Lecture notes: a minibinder against a ricin B lectin domain-containing protein

The target was a ricin B lectin domain-containing protein from Talaromyces, and the sequence shown may be one domain of it. The binder was a 63-residue minibinder with two main helices joined by a loop. Every structure and every binding outcome in these notes was computed by a model; nothing was measured at the bench.

Target sequence: MSSVTTDDGRNTPTSSTVFDDPRGLEDYERPGLTNLGEPPSEGRTYIIRDSEAGLVLAVEEGVLNLLSQYTEDDGRIHWRCIRHHDGWYGFRNMGSGTLIGHNRQGQFVAQATNHADWEQFRVEHDPDGGYTLLVKRTDWFRFWLEPMVIDSNGQLVLAGARERGTVWKFIRVDNPI

Starting binder sequence: QPRFDFDGFTNAELQRFLREYYRRRERLRERARNGDGGREDVREMERELEEFLRALLRAFRRQ

Predicted starting complex, target first:
């Protein structure tokens, strides 16, 4: 059944479509998706929305939270994508000026203003659309990645390296002013 | 079991670990100066640095 849809010429220019969308150019044919967002790009500003419940990352009075109700022009939910000189991603809140990071208790916070180890992420495409955020964890001589998840209490926490992270959509803010 | 144990490493490897100690100490000091981490997290990392250095010095003495 799915092989029939791939015959629609999606794979005819195979190499030219790899970087846009794993299944094709546009999402208008994908059931249940209204705004896929885009891959986060340095210098752009995004609303970061979880794919399942539609909760958005925000900083409220210095606290990293998830909001279920929001207006799209609210600076508390706007995140500028930045890159560390080593190529690692970071996300700075436009309202607070602070970066998503983690603490030693395995919780995600937004208290740092400098893009150091605790605020460095890899962004990985999820096969079903969207992106997972994997934070850099370091030991003295190595690093590994651990995903950010929303736990059963609605808290943003580290999960195990083999666990699937929360899937996020990066929704561009066209007028971040 | 000690948190850090450097038995069996060559002198060259121990020197590399010492350079890593100084690099991490500098990063921690910068984070503390900038206020980018909670005080308890900084204290825990300071203790870890001390444990690392102590273990490393023990290994050098066994050379």
């Amino acid at each position: 059944m799915s092989s029939v849809t791939t015959d629609d010429g999606r794979n005819t220019p195979t190499s030219s479509t790899v970087f846009d969308d794993p299944r094709g150019l546009e999402d208008y044919e994908r059931p249940g998706l209204t705004n896929l967002g885009e891959p986060p790009s340095e210098g752009r500003t995004y609303i970061i929305r979880d794919s399942e419940a539609g909760l958005v990352l925000a900083v409220e009075e210095g606290v990293l939270n998830l909001l279920s109700q929001y207006t799209e022009d609210d600076g508390r939910i706007h995140w500028r994508c930045i890159r560390h000189h080593d190529g690692w991603y970071g996300f700075r809140n436009m309202g607070s000026g602070t970066l998503i990071g983690h603490n030693r208790q395995g919780q995600f916070v937004a208290q740092a203003t400098n893009h150091a180890d605790w605020e460095q992420f890899r962004v990985e495409h999820d096969p079903d659309g969207g992106y997972t955020l994997l934070v850099k964890r370091t030991d003295w001589f190595r690093f590994w990645l651990e995903p950010m998840v929303i736990d059963s209490n609605g808290q943003l926490v580290l999960a195990g390296a083999r666990e699937r992270g929360t899937v996020w959509k990066f929704i561009r803010v066209d007028n971040p002013i | 079991q000690p948190r850090f144990d450097f038995d069996g490493f060559t002198n060259a490897e121990l020197q590399r670990f010492l350079r890593e100690y100084y690099r991490r100490r500098e990063r921690l000091r910068e984070r503390a100066r900038n206020g980018d981490g909670g005080r308890e997290d900084v204290r825990e990392m300071e203790r870890e640095l001390e444990e690392f250095l102590r273990a490393l010095l023990r290994a050098f003495r066994r050379q």

The site posed a mixed chemical problem. The target offered exposed aromatic rings (W118, W140, F141), a basic residue (R104), three acids (D117, E119, D139), and a loop from Q111 to N114 with polar backbone groups. A binder therefore had to cover greasy surface and also answer charges of both signs. The starting design put phenylalanines near W140 and F141, arginines from helix 1 near the acids, and acids from helix 2 near R104. In each mutant below, mutations were made on the best design so far, called the parent.

1. The first mutant carried G37A, M45A and Q63R. In the parent, G37, in the loop between the helices, made only slight contact with W118. M45, on helix 2, lay against R104 and W118, and Q63, at the chain end, had no steady contact. Binder with G37A, M45A and Q63R: predicted to be a stronger hit than the parent. A37 now rested on W118 and its backbone hydrogen-bonded to Q111, while A45 kept only R104. The added methyl at 37 may have helped the loop settle, but the three mutations were not separated. All three were carried forward.

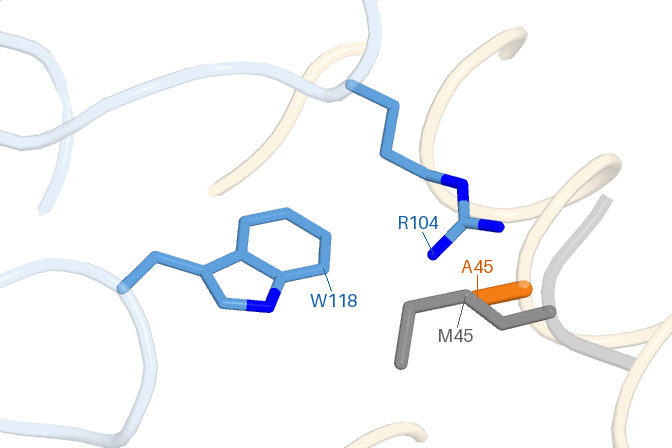
Close-up of M45A, with target residues R104 and W118. Throughout, dashed lines are the polar contacts of just the one model drawn; a bond that most other predictions lack is treated as absent in the text.

2. Next came E20L and G35L. E20, on helix 1, lay against W140; G35, in the loop, gave a backbone hydrogen bond to Q111. Modeling suggested that, upon E20L and G35L, the binder lost a great deal of affinity for the target. No reliable pose came out, so new contacts cannot be described. A bulky side chain at 35 may have disturbed the loop, though either mutation could be responsible. The parent stayed.

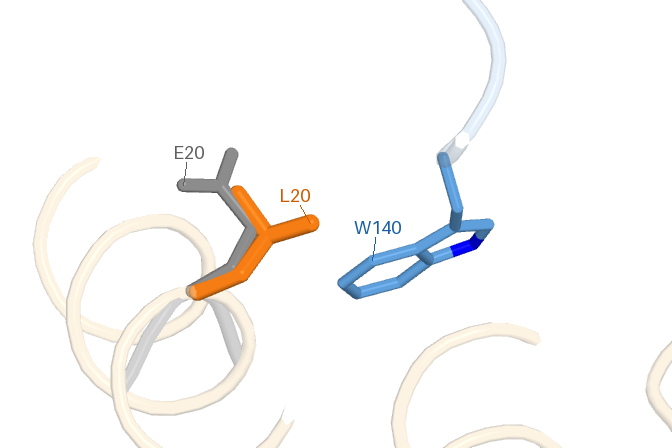
Close-up of E20L, laid onto the earlier design's pose, with target residue W140.

3. This mutant combined A45G and F52M, both on helix 2. A45 touched R104, and F52 covered W140. Binding was evaluated computationally for the pair, which was predicted to hurt binding badly. The model gave no dependable pose. Methionine is greasy but not aromatic, so a poorer match to W140 is one possible reason; glycine, which loosens helices, is another. The parent was unchanged.

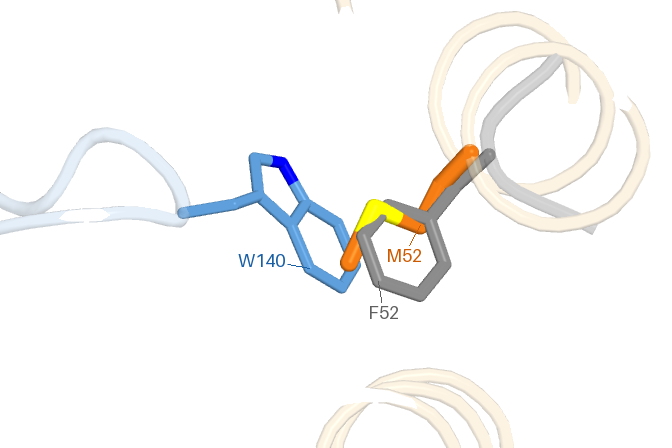
Close-up of F52M, with target residue W140.

4. Here R31W on helix 1 was paired with E44D on helix 2. R31 lay along W118 and formed a salt bridge with E119; E44 did the same kind of double duty on R104, with contact and a salt bridge. Note re R31W with E44D: predicted to weaken affinity for the target severely. The binding pose could not be trusted. Tryptophan cannot supply the positive charge that faced E119, a likely cost, but the shorter acid at 44 was not tested alone. The parent was kept.

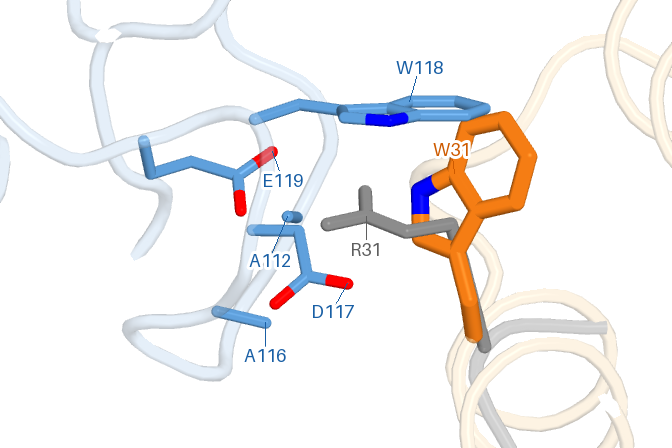
Close-up of R31W, laid onto the earlier design's pose, with target residues A112, A116, D117, W118 and E119.

5. The mutations were E30Q on helix 1, where E30 had no steady contact, and L49M on helix 2, where L49 lay against W140. The predicted effect of E30Q and L49M on binding was positive. M49 stayed on W140, and the binder's Y21 now reached the same ring. Methionine is flexible and still greasy, which may suit this spot, although E30Q was not ruled out as a contributor. Both mutations joined the parent.

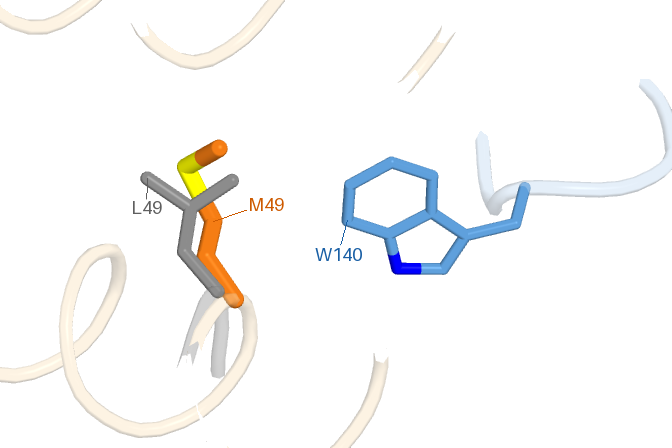
Close-up of L49M, with target residue W140.

6. Two helix 2 positions changed together, E48H and F52W. E48 held a salt bridge with R104 and a hydrogen bond to W140; F52 lay on W140. It was the E48H, F52W variant whose binding was assessed here, and that binding was predicted to be far weaker than the parent's. The interface was not confidently placed. Histidine lacks the negative charge that met R104, and tryptophan is larger than phenylalanine; either may have mattered. The parent stood.

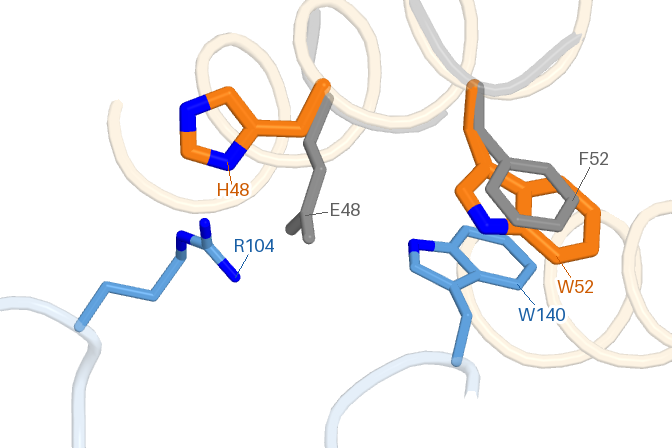
Close-up of E48H and F52W, laid onto the earlier design's pose, with target residues R104 and W140.

7. This mutant held F6I and D36N. F6, in the N-terminal loop, lay on F141. D36, in the loop between helices, touched A112 and hydrogen-bonded to the backbone of T113 and to N114. Binder with F6I and D36N: predicted to be a much weaker hit than the parent. No pose was firm enough to read. Asparagine is close to aspartate in size but uncharged, so lost charge may have mattered, as may the lost ring at 6. Neither mutation was kept.

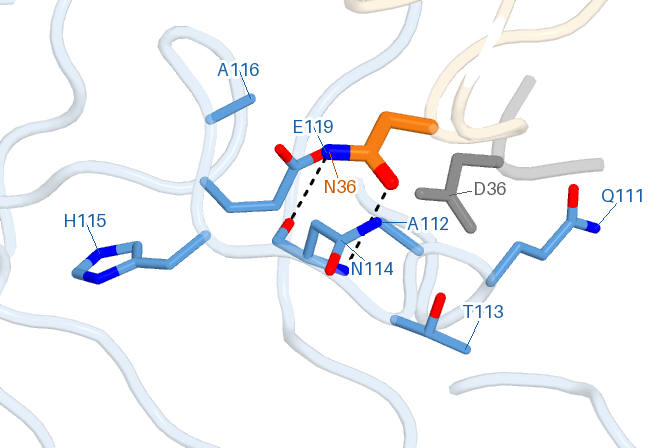
Close-up of D36N, with target residues Q111, A112, T113, N114, H115, A116 and E119.

8. F17N and R24D both fell on helix 1. F17 lay on F141; R24 hydrogen-bonded to the backbone of D139 and covered part of W140. Modeling suggested that, upon F17N and R24D, the binder lost affinity for the target by a wide margin. The pose was again unreliable. The pair swapped a greasy ring for a polar group and put a negative charge where a positive one had sat near D139, both plausible faults. The parent remained.

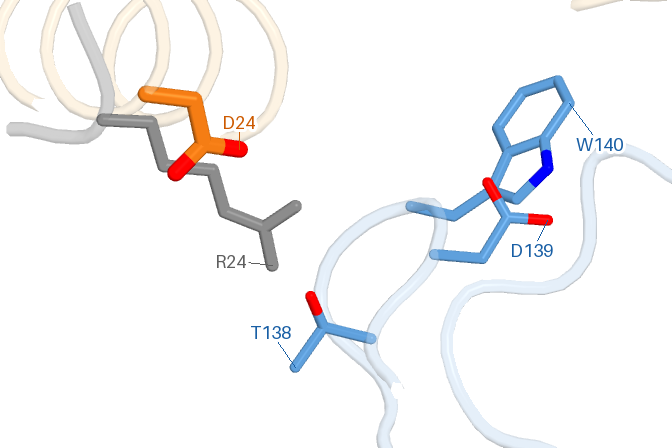
Close-up of R24D, with target residues T138, D139 and W140.

9. Four mutations came together: F4A, R27K, N34H and D41E. F4 lay on W140, R27 paired with D117, and N34 just grazed N114. D41, on helix 2, hydrogen-bonded to Q105 and to the backbone of R104, and also touched R104 and W118. Binding was evaluated computationally for the set, which was predicted to hurt binding greatly. The binder was placed differently: K27 paired with the target's E61, while A4, H34 and E41 had no steady contact. Alanine at 4 gave up an aromatic ring, but the blame cannot be divided. The parent was retained.

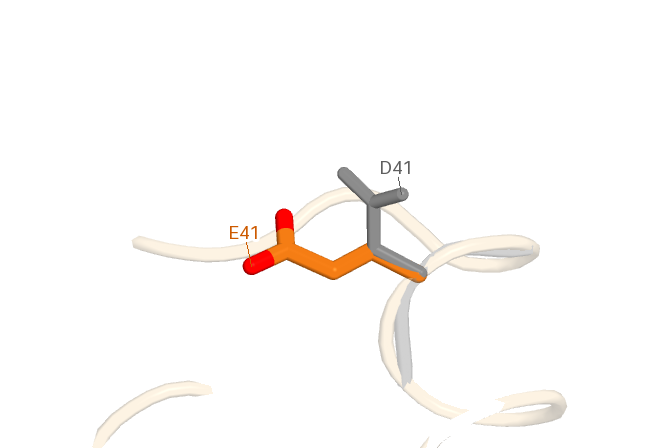
Close-up of D41E, with the old binder laid onto the new pose and no target residue close enough to be drawn.

10. The mutations were F6L, in the N-terminal loop, and G38S, in the loop between helices. F6 lay on F141, and G38 made marginal contact with Q111. Note re F6L with G38S: predicted to improve affinity for the target. L6 still covered F141, S38 stayed marginal, and E48 lost its hydrogen bond to W140 but kept its salt bridge. Leucine may be greasy enough to serve here without a ring. Both mutations were carried forward.

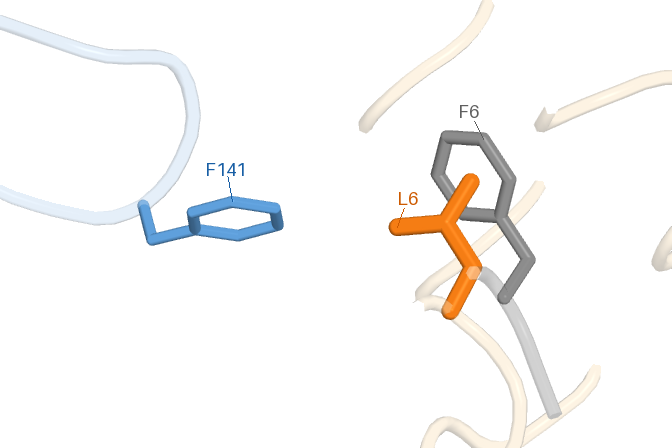
Close-up of F6L, with target residue F141.

11. R31K and F52E were tried together. R31 lay on W118 and paired with E119; F52 covered W140 and F141. The predicted effect of R31K and F52E on binding was negative. K31 kept both of its contacts. E52 touched and hydrogen-bonded to W140, but it sat close to D139, a like charge, and L6 and F9 came off F141. That suggests E52 as the likelier fault, without proving it. The parent did not change.

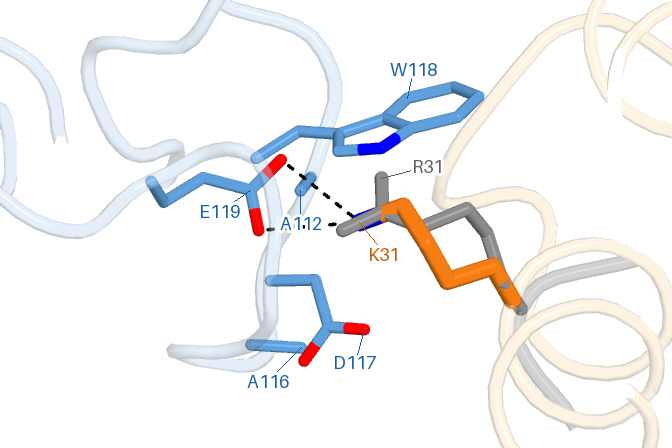
Close-up of R31K, with target residues A112, A116, D117, W118 and E119.

12. This mutant carried F4Y, R24K, R31A and G35V. F4 lay on W140 and F141, R24 on W140 with a hydrogen bond to the backbone of D139, R31 on W118 with a salt bridge to E119, and G35 gave its backbone bond to Q111. It was this fourfold variant whose binding was assessed, and that binding was predicted to be far weaker than the parent's. No usable pose resulted. Alanine at 31 removed a charge that faced E119, one candidate among four. The parent was kept.

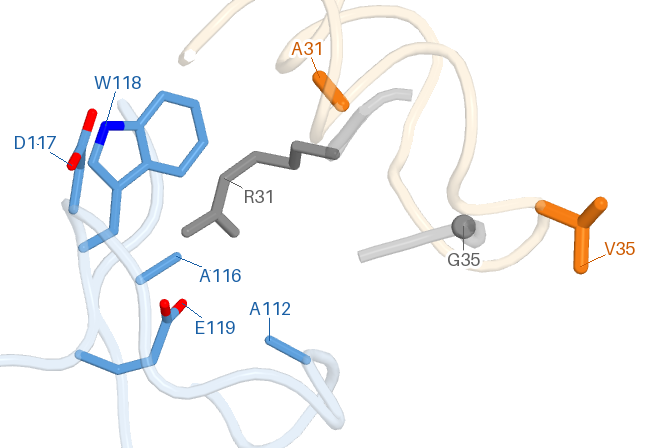
Close-up of G35V and R31A, laid onto the earlier design's pose, with target residues A112, A116, D117, W118 and E119.

13. The same parent contacts at 4, 31 and 35 were tested with F4I, R31V and G35H. Binder with F4I, R31V and G35H: predicted to be a much weaker hit than the parent. Contacts could not be read with confidence. Valine, like alanine, brings no charge to E119, but the other two mutations may share the cost. The parent stayed in place.

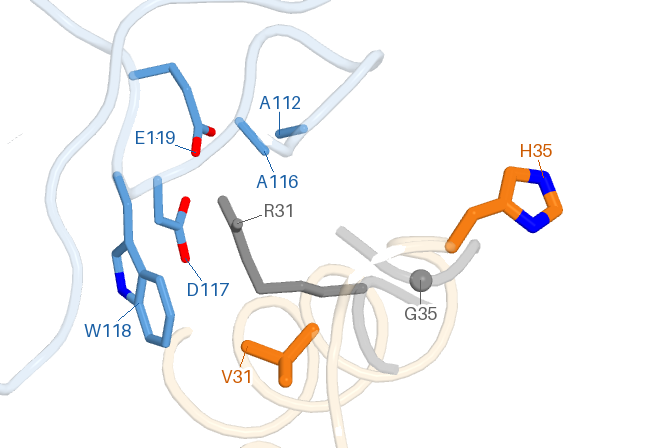
Close-up of R31V and G35H, laid onto the earlier design's pose, with target residues A112, A116, D117, W118 and E119.

14. R27K, A37G and E48L came next. R27 lay on D117 and paired with it, A37 touched W118 and gave a backbone hydrogen bond to Q111, and E48 paired with R104. Modeling suggested that, upon these three mutations, the binder lost much of its affinity for the target. The new pose was not credible. Leucine cannot pair with R104, a likely cost, though the mutations were not separated. None was kept.

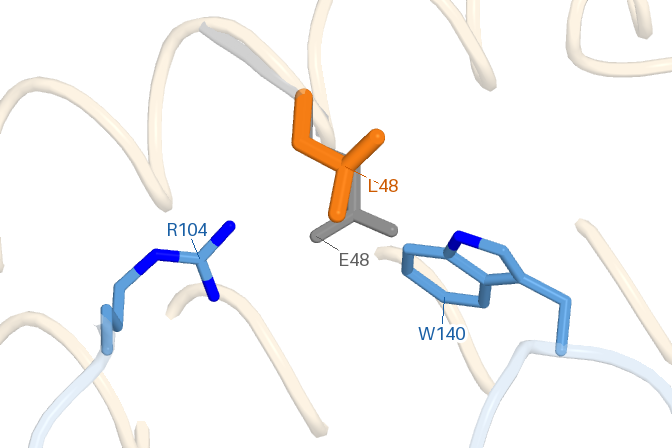
Close-up of E48L, laid onto the earlier design's pose, with target residues R104 and W140.

15. Four mutations were combined: N11D, R25K and R27V on helix 1, and E48D on helix 2. N11 and R25 had no steady contact, R27 paired with D117, and E48 paired with R104. Binding was evaluated computationally for the set, which was predicted to help binding. D48 kept the salt bridge with R104. V27 only grazed A116 and D117, but the binder's R23 now paired with D117, which may have made up for the lost arginine. All four mutations entered the parent.

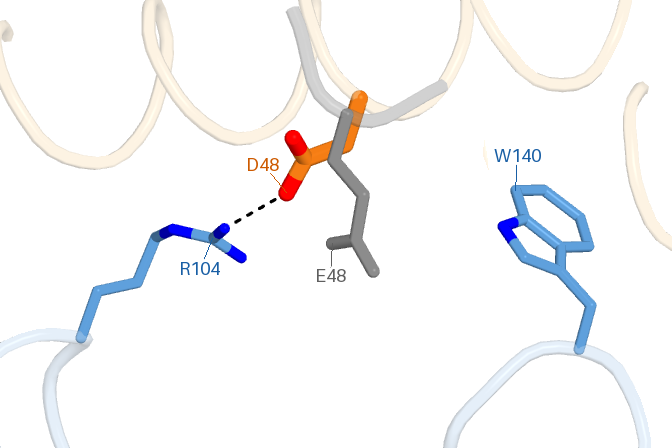
Close-up of E48D, with target residues R104 and W140.

16. F9I, F17W and Y21M altered the aromatic cluster. F9, in the N-terminal loop, and F17, on helix 1, lay on F141; Y21, on helix 1, lay on W140. Note re F9I, F17W and Y21M: predicted to weaken affinity for the target drastically. No pose could be relied on. Two rings were lost and one enlarged, so a poorer fit to the target's aromatics is likely, with no single culprit identified. The parent stood.

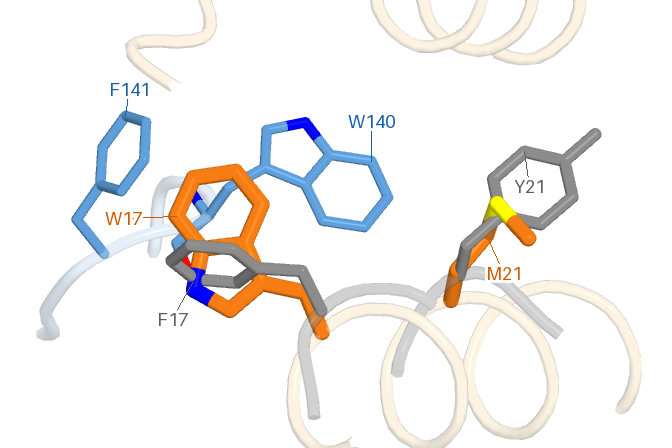
Close-up of F17W and Y21M, laid onto the earlier design's pose, with target residues W140 and F141.

The best design was therefore the parent left by the fifteenth mutant. It differed from the start by F6L, N11D, R25K, R27V, E30Q, G37A, G38S, M45A, E48D, L49M and Q63R, and was predicted to bind far more strongly.

Final binder sequence: QPRFDLDGFTDAELQRFLREYYRRKEVLRQRARNGDASREDVREAERDMEEFLRALLRAFRRR

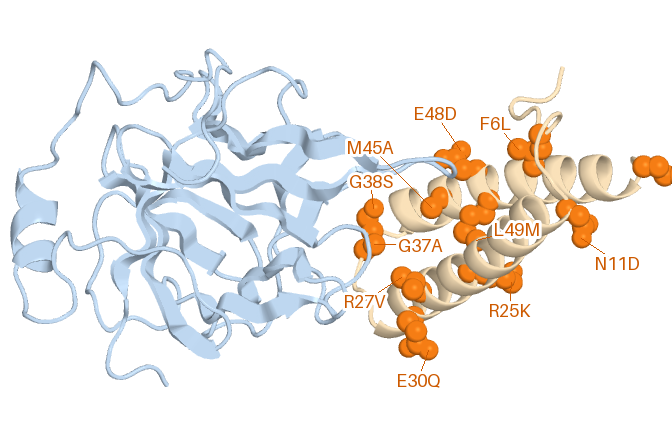
The whole final complex, target pale blue and binder pale orange, with the side chains that differ from the start as orange spheres.

What does this target want from a binder? The predictions favor a greasy, largely aromatic patch over W140 and F141. Phenylalanine was kept at 4, 9, 17 and 52, and every replacement tried there sat in a weaker mutant, though always with other mutations. Leucine served at 6 and methionine at 49.

Around R104, the predictions favor acids at 41, 44 and 48. Aspartate was accepted at 48, whereas histidine and leucine there appeared only in much weaker mutants. Acid length may matter at 41 and 44, but no mutant isolated it.

Toward the target's acids, they favor arginine at 24, near D139, and at 31, against W118 and E119. Lysine at 31 kept those contacts, so its own cost is unclear. D117 can be met from 23, which may explain why 27 could become valine.

In the loop, they favor glycine at 35, aspartate at 36 and alanine at 37. Leucine, valine and histidine at 35 all came in much weaker mutants. The things to avoid are bulk at 35, negative charge near D139, and uncharged replacements for R31, with the caution that these mutations were never tested alone.